Mutational Analysis of a Minibinder Directed at a Cupin Domain

The target was a cupin domain-containing protein from Actinomycetes, and the sequence used may represent a single domain of it.

Target sequence: MTVTPIDLFSCSLHLHRGGEIQAGPRALDPERDGWRLTAFHAKTDADVHADHWEVHPEAEEVVSCLIGMIRLYLRPEEPGQREEEIRLTAGTAAIVPRGRWHRLELDTPSNVLAVTLPRGSRLEKRTVSRPRGPVPGRAGPGR

The site comprised several strands and their adjoining loops. An 86-residue minibinder met this surface with its second helix and its C-terminal loop, or tail.

Starting binder sequence: NMEGMTPEEKTAEVRRRYRPDIERLEREMAPLRAELRAAIEAGDEDAAREIKEVLEEMEKPHAALLVGEQDAIRKALGLSTEPPFV

Initially, the helix ran from a largely nonpolar patch at target Ile67 and Pro109 toward target His41, Phe9 and Asp7, while the tail lay across target Phe40. All structures and binding outcomes described here were computed rather than measured. Each mutant was made from, and compared with, the best binder found up to that point, termed the working design.

1. The first mutation, Val67Ile, altered a binder helix residue that rested against target Ile67, Pro109 and Ser110. It was predicted to stabilize the complex and entered the working design. Isoleucine kept the same partners, while binder Ala63 reached target Thr108 and binder Gln70 reached target Phe9, although some other contacts lapsed. The added carbon may have adjusted how the helix sat.

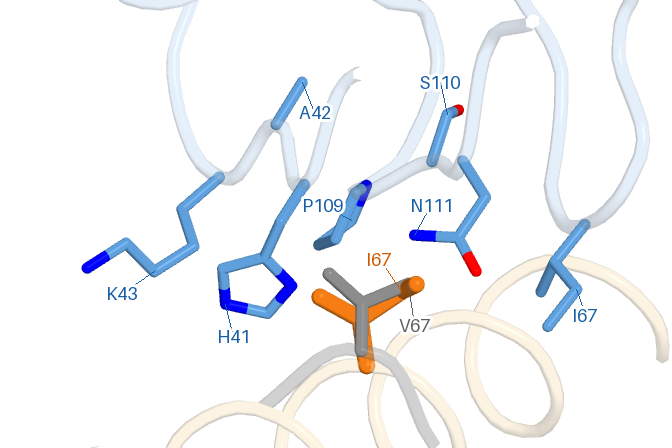
Val67Ile near target Ile67, Pro109 and Ser110, with the old side chain gray, the new one orange and target residues blue. Throughout, dashed lines are the polar contacts of just the one model drawn; the text follows the consensus of the predictions, so the two can differ.

2. Arg24Glu/Phe85Pro changed a first-helix arginine with no persistent target contact and a tail phenylalanine that touched target Leu28, His49, His52 and Leu123. The pair gave a predicted gain and was carried forward. Glu24 also lacked a partner, but Pro85 lay against target Arg26 and Ala27, and binder Val86 reached target His52. Proline may have steadied a different tail path, though this mutant alone could not apportion the credit.

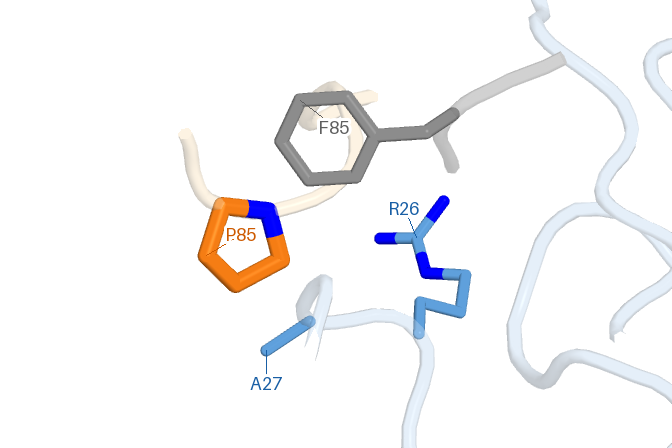
Phe85Pro beside target Arg26 and Ala27, with the old binder laid onto the new pose.

3. Ile67Val/Thr81Glu shortened the isoleucine on the nonpolar patch and replaced a tail threonine that touched target His41 and made a backbone hydrogen bond to target Lys43. The combination was expected to reduce affinity. Glu81 formed a salt bridge with that lysine, but the backbone bond disappeared, and Val67 no longer reached target Ile67. Either change could have been responsible.

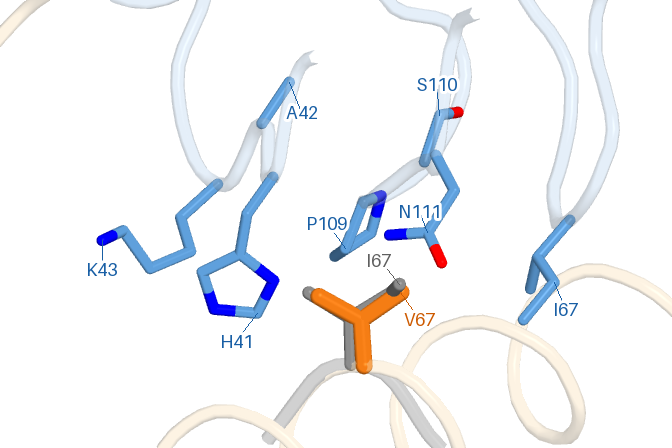
Ile67Val among target Ile67, Pro109 and Ser110.

4. Leu66Phe put an aromatic ring at a helix position that leaned on target Ile67. A predicted loss followed. Phenylalanine retained that partner, but the helix lost its Ala63 contact with target Thr108 and its Gln70 contact with target Phe9, suggesting that the ring disturbed neighbouring packing.

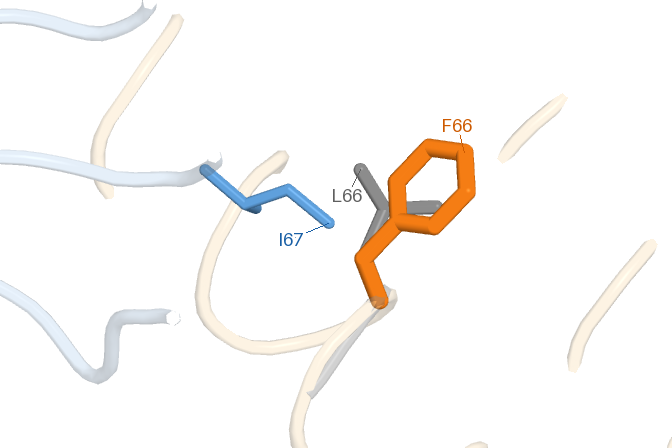
Leu66Phe next to target Ile67.

5. In Pro85Ile, the tail proline lying against target Arg26 and Ala27 became a branched residue. This was predicted to destabilize the complex. Isoleucine only grazed target Ala27, and binder residues 82 and 83 lost their backbone hydrogen bonds to target Arg26. The proline ring had probably helped to hold the tail in shape.

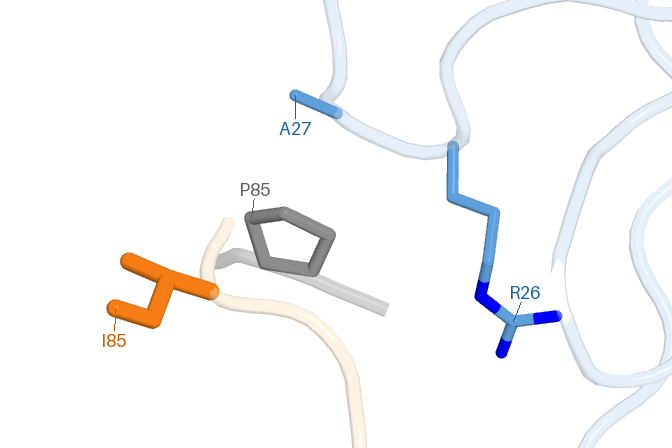
Pro85Ile with target Arg26 and Ala27.

6. Pro84Gln replaced the preceding proline, which contacted target Arg26, Thr38 and Phe40 and made a backbone hydrogen bond to target His49. The mutant was expected to reduce affinity. Of those partners, glutamine kept only Arg26. A flexible polar chain was presumably a poor substitute for a compact ring beside an aromatic surface.

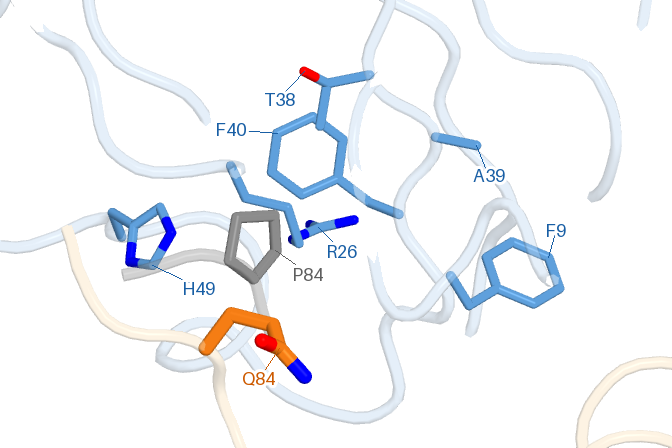
Pro84Gln amid target Arg26, Thr38, Phe40 and His49.

7. Glu56Arg reversed the charge of a helix residue that formed a salt bridge with target Arg87. Predicted affinity was essentially unchanged, and Glu56 was retained. Arginine gave up the bridge and settled against target Met69, so either the bridge contributed little or the new contact compensated.

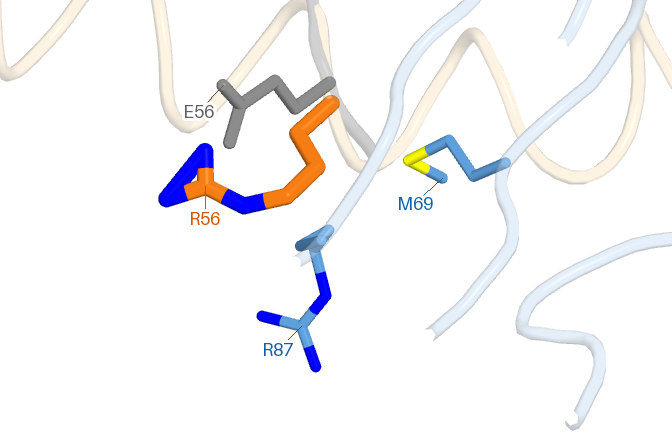
Glu56Arg near target Met69 and Arg87.

8. Binder Leu79, a loop residue that only brushed target Asp7, was enlarged in Leu79Phe. The result was a predicted loss. The ring pressed against the aspartate, while the tail lost backbone hydrogen bonds to target Arg26. Covering a carboxylate with a nonpolar group may have hindered its hydration.

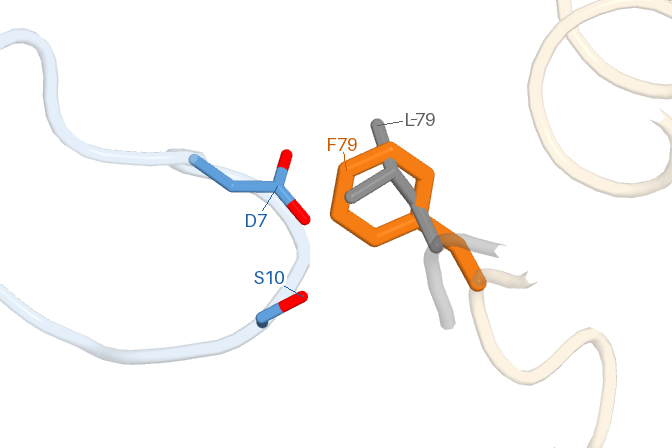
Leu79Phe beside target Asp7 and Ser10.

9. Ile67Met offered a longer, unbranched side chain to target Ile67, Pro109 and Ser110. It was predicted to destabilize the complex severely. Methionine kept these partners and extended to target His41 and Asn111, but binder Ala63 left target Thr108 and binder Arg74 lost its hydrogen bond to target Ser10. The extra reach apparently came at the expense of the helix's overall fit.

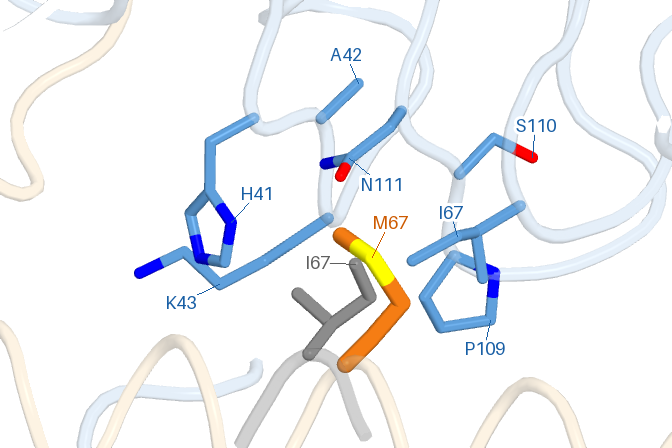
Ile67Met with target His41, Ile67, Pro109, Ser110 and Asn111.

10. Val86Thr introduced a hydroxyl into the binder's last residue, which nestled against target His49, His52 and Leu123. This was expected to reduce affinity. Threonine lost touch with target His52, and the tail's backbone bonds to target Arg26 lapsed. Since the two side chains are similar in shape, nonpolar character probably mattered here.

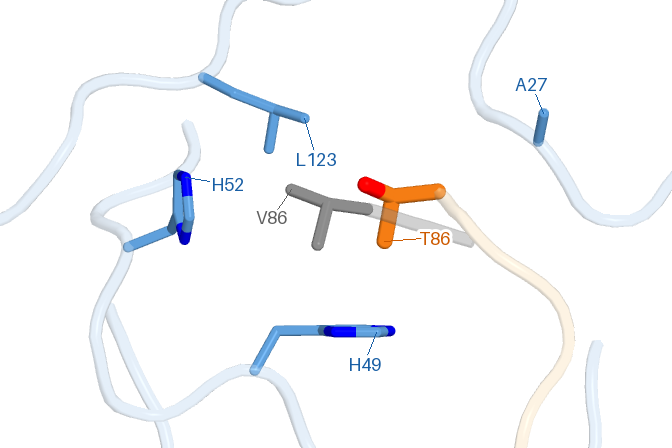
Val86Thr among target His49, His52 and Leu123.

11. Arg74Gln neutralized a helix residue that formed a salt bridge with target Asp7, lay against target Phe9 and hydrogen-bonded to target Ser10. The predicted loss was large. Glutamine stayed on Phe9 and bonded to its backbone and to target His41, but engaged neither Asp7 nor Ser10. Neutral hydrogen bonds seemed unable to replace the charge and reach of arginine.

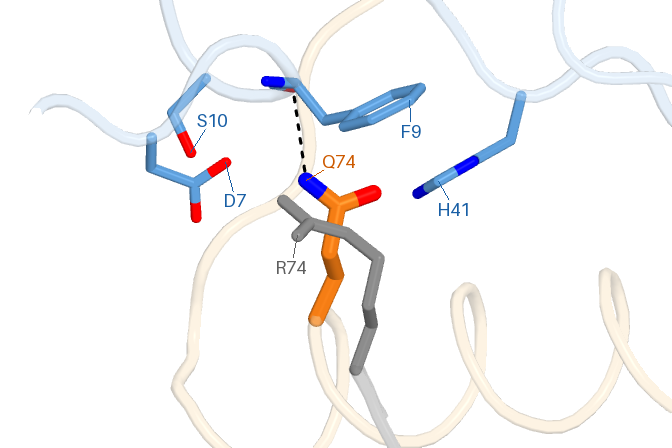
Arg74Gln with target Asp7, Phe9, Ser10 and His41.

12. Ile67Asn/Pro85Tyr placed an amide on the nonpolar patch and a large aromatic residue where proline had met target Arg26 and Ala27. Together they were expected to reduce affinity sharply. The binder could not be placed reliably, so no new contacts could be assigned. Helix packing and tail shape may both have suffered.

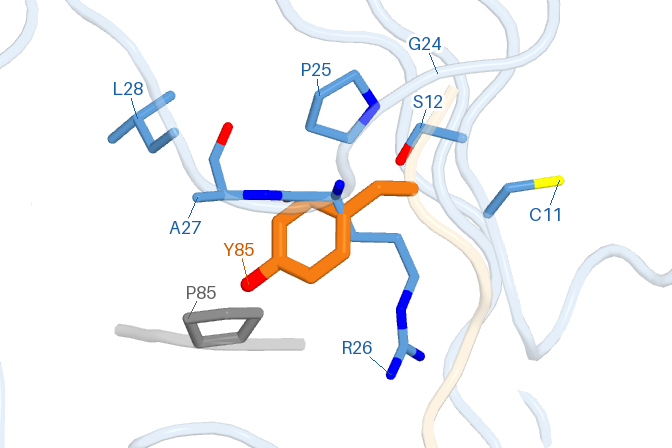
Pro85Tyr near target Arg26, Ala27 and Leu28, with the mutant laid onto the earlier design's pose.

13. Ile67Val, now alone, returned valine to the position facing target Ile67, Pro109 and Ser110. No appreciable change in affinity was predicted, and isoleucine stayed. Valine exchanged target Ile67 for target Lys43 and kept the other partners. The earlier advantage of isoleucine thus appeared to depend on context, and Thr81Glu became the likelier cause of the predicted loss in mutant 3.

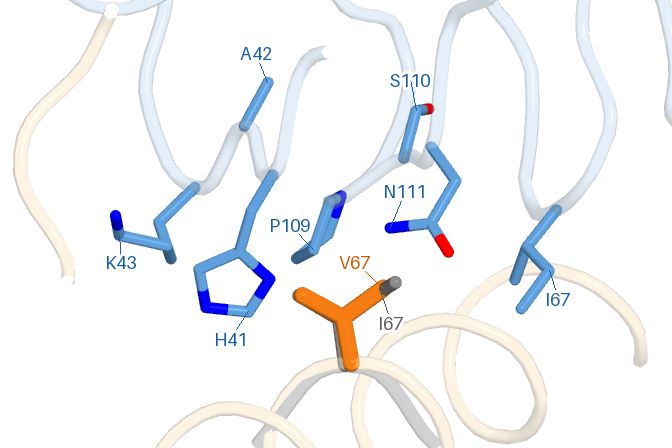
Ile67Val beside target Lys43, Ile67, Pro109 and Ser110.

14. Leu79Lys gave a positive charge to the loop position at the fringe of target Asp7. It was expected to enhance affinity and joined the working design. Lysine also only skimmed the aspartate, so the contacts did not explain the result. Longer-range attraction or better hydration was plausible, and either would fit the predicted loss with phenylalanine.

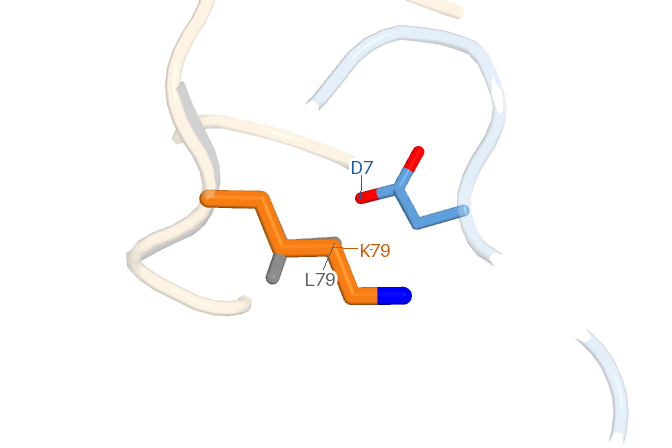
Leu79Lys next to target Asp7.

15. Pro83Phe replaced a tail proline that sat against target Asp47. The mutation was predicted to destabilize the complex. Phenylalanine additionally touched target Ala46, but binder Thr81, Glu82 and Pro84 lost contacts with target His41, Arg26 and Thr38, respectively. Accommodating the ring probably shifted the surrounding tail.

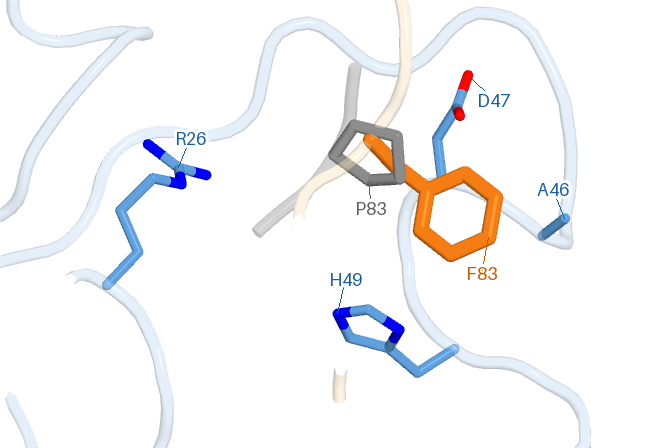
Pro83Phe with target Arg26, Ala46, Asp47 and His49.

16. Ala63Val added bulk to a small helix residue in contact with target Thr108. A large predicted loss resulted. Valine met target Gly68 instead, binder Lys60 parted from target Met69 and Thr108, and the salt bridge to target Arg87 broke. This suggested that the helix approached too closely here to admit a branched side chain.

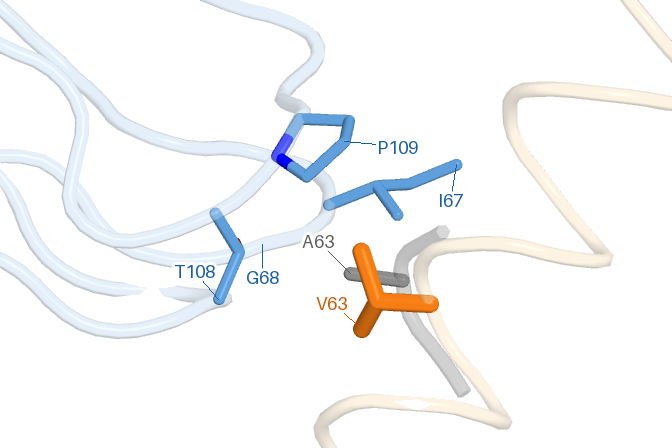
Ala63Val near target Gly68, Thr108 and Pro109.

17. With Ile67Tyr, a phenolic ring took the place of the side chain resting on target Ile67, Pro109 and Ser110. It was predicted to destabilize the complex greatly. Tyrosine hydrogen-bonded to target His41 and the backbone of target Ala42 and Lys43, but left target Ile67, while binder Ala63 slipped off target Thr108. As with methionine, excess size likely unseated the helix.

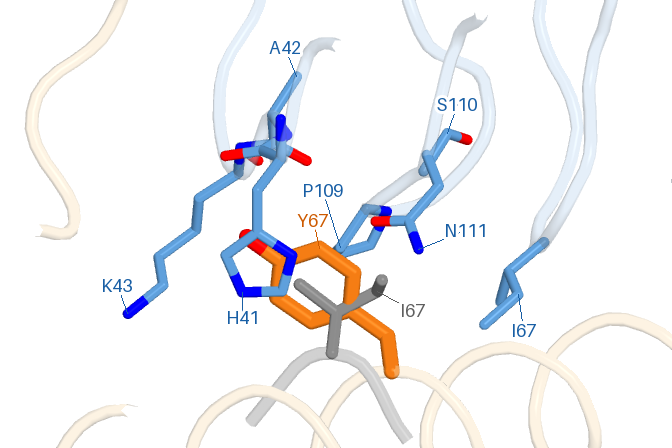
Ile67Tyr among target His41, Ala42, Lys43, Ile67 and Pro109.

18. Pro85Phe restored the starting residue where proline touched target Arg26 and Ala27. The reversion was expected to reduce affinity. Phenylalanine spread over target Leu28, His49, His52, Glu54 and Leu123, but binder Thr81 lost its hold on target His41 and Lys43. Because binder Glu24 remained, this supported proline as a source of the predicted gain in mutant 2, perhaps through tail conformation.

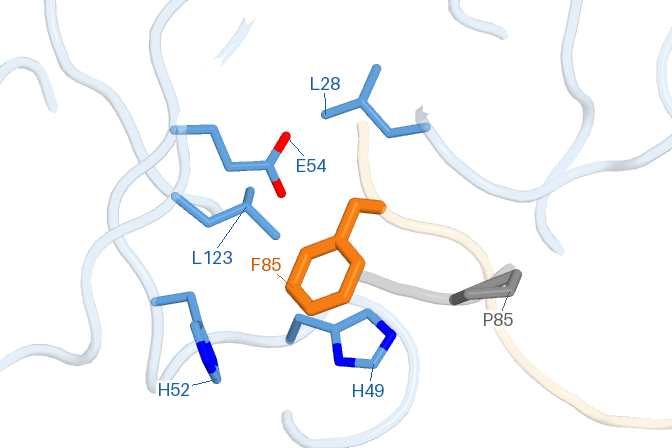
Pro85Phe with target Leu28, His49, His52, Glu54 and Leu123, the old binder laid onto the new pose.

19. Glu82Lys reversed the charge of a tail residue whose backbone hydrogen-bonded to target Arg26. The predicted effect was neutral, and the mutation was not adopted. Lysine preserved the bond, consistent with a position that acted mainly through its backbone.

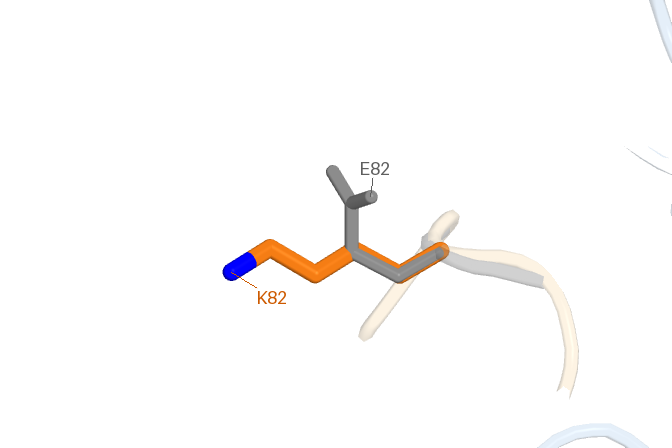
Glu82Lys, with no target residue close enough to be drawn.

The best design overall was mutant 14, which carried Arg24Glu/Val67Ile/Leu79Lys/Phe85Pro. It showed a large predicted gain over the starting binder, and its interface was modelled with confidence.

Final binder sequence: NMEGMTPEEKTAEVRRRYRPDIEELEREMAPLRAELRAAIEAGDEDAAREIKEVLEEMEKPHAALLIGEQDAIRKALGKSTEPPPV

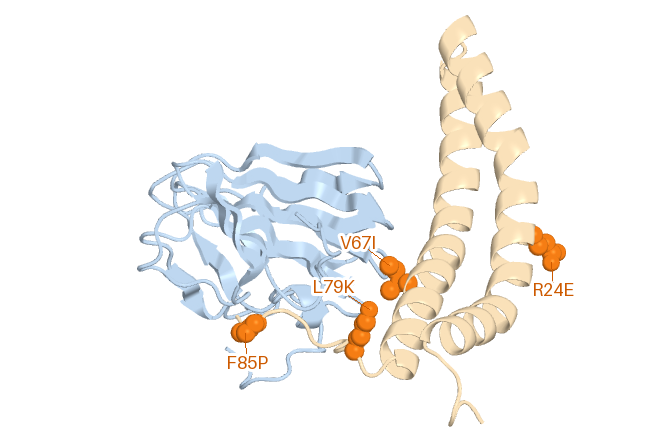
The final complex, with the target pale blue, the binder pale orange and side chains that differ from the start as orange spheres.

For this target, the predictions favored a closely seated helix followed by a proline-rich tail. On the binder helix, they favored alanine at 63 against target Thr108, leucine over phenylalanine at 66, a compact branched residue at 67 (isoleucine, with valine tolerated) on the nonpolar patch, and arginine at 74 to engage target Asp7, Phe9 and Ser10. In the tail, they favored lysine at 79, probably threonine at 81, prolines at 83 to 85 along target Asp47, Phe40 and Arg26, and nonpolar valine at 86. Charge at binder positions 56 and 82 mattered little. The predictions weighed most heavily against added bulk at 63 or 67 and against replacing Arg74, and a side chain that reached more target residues was repeatedly disfavored when its neighbours lost their own contacts.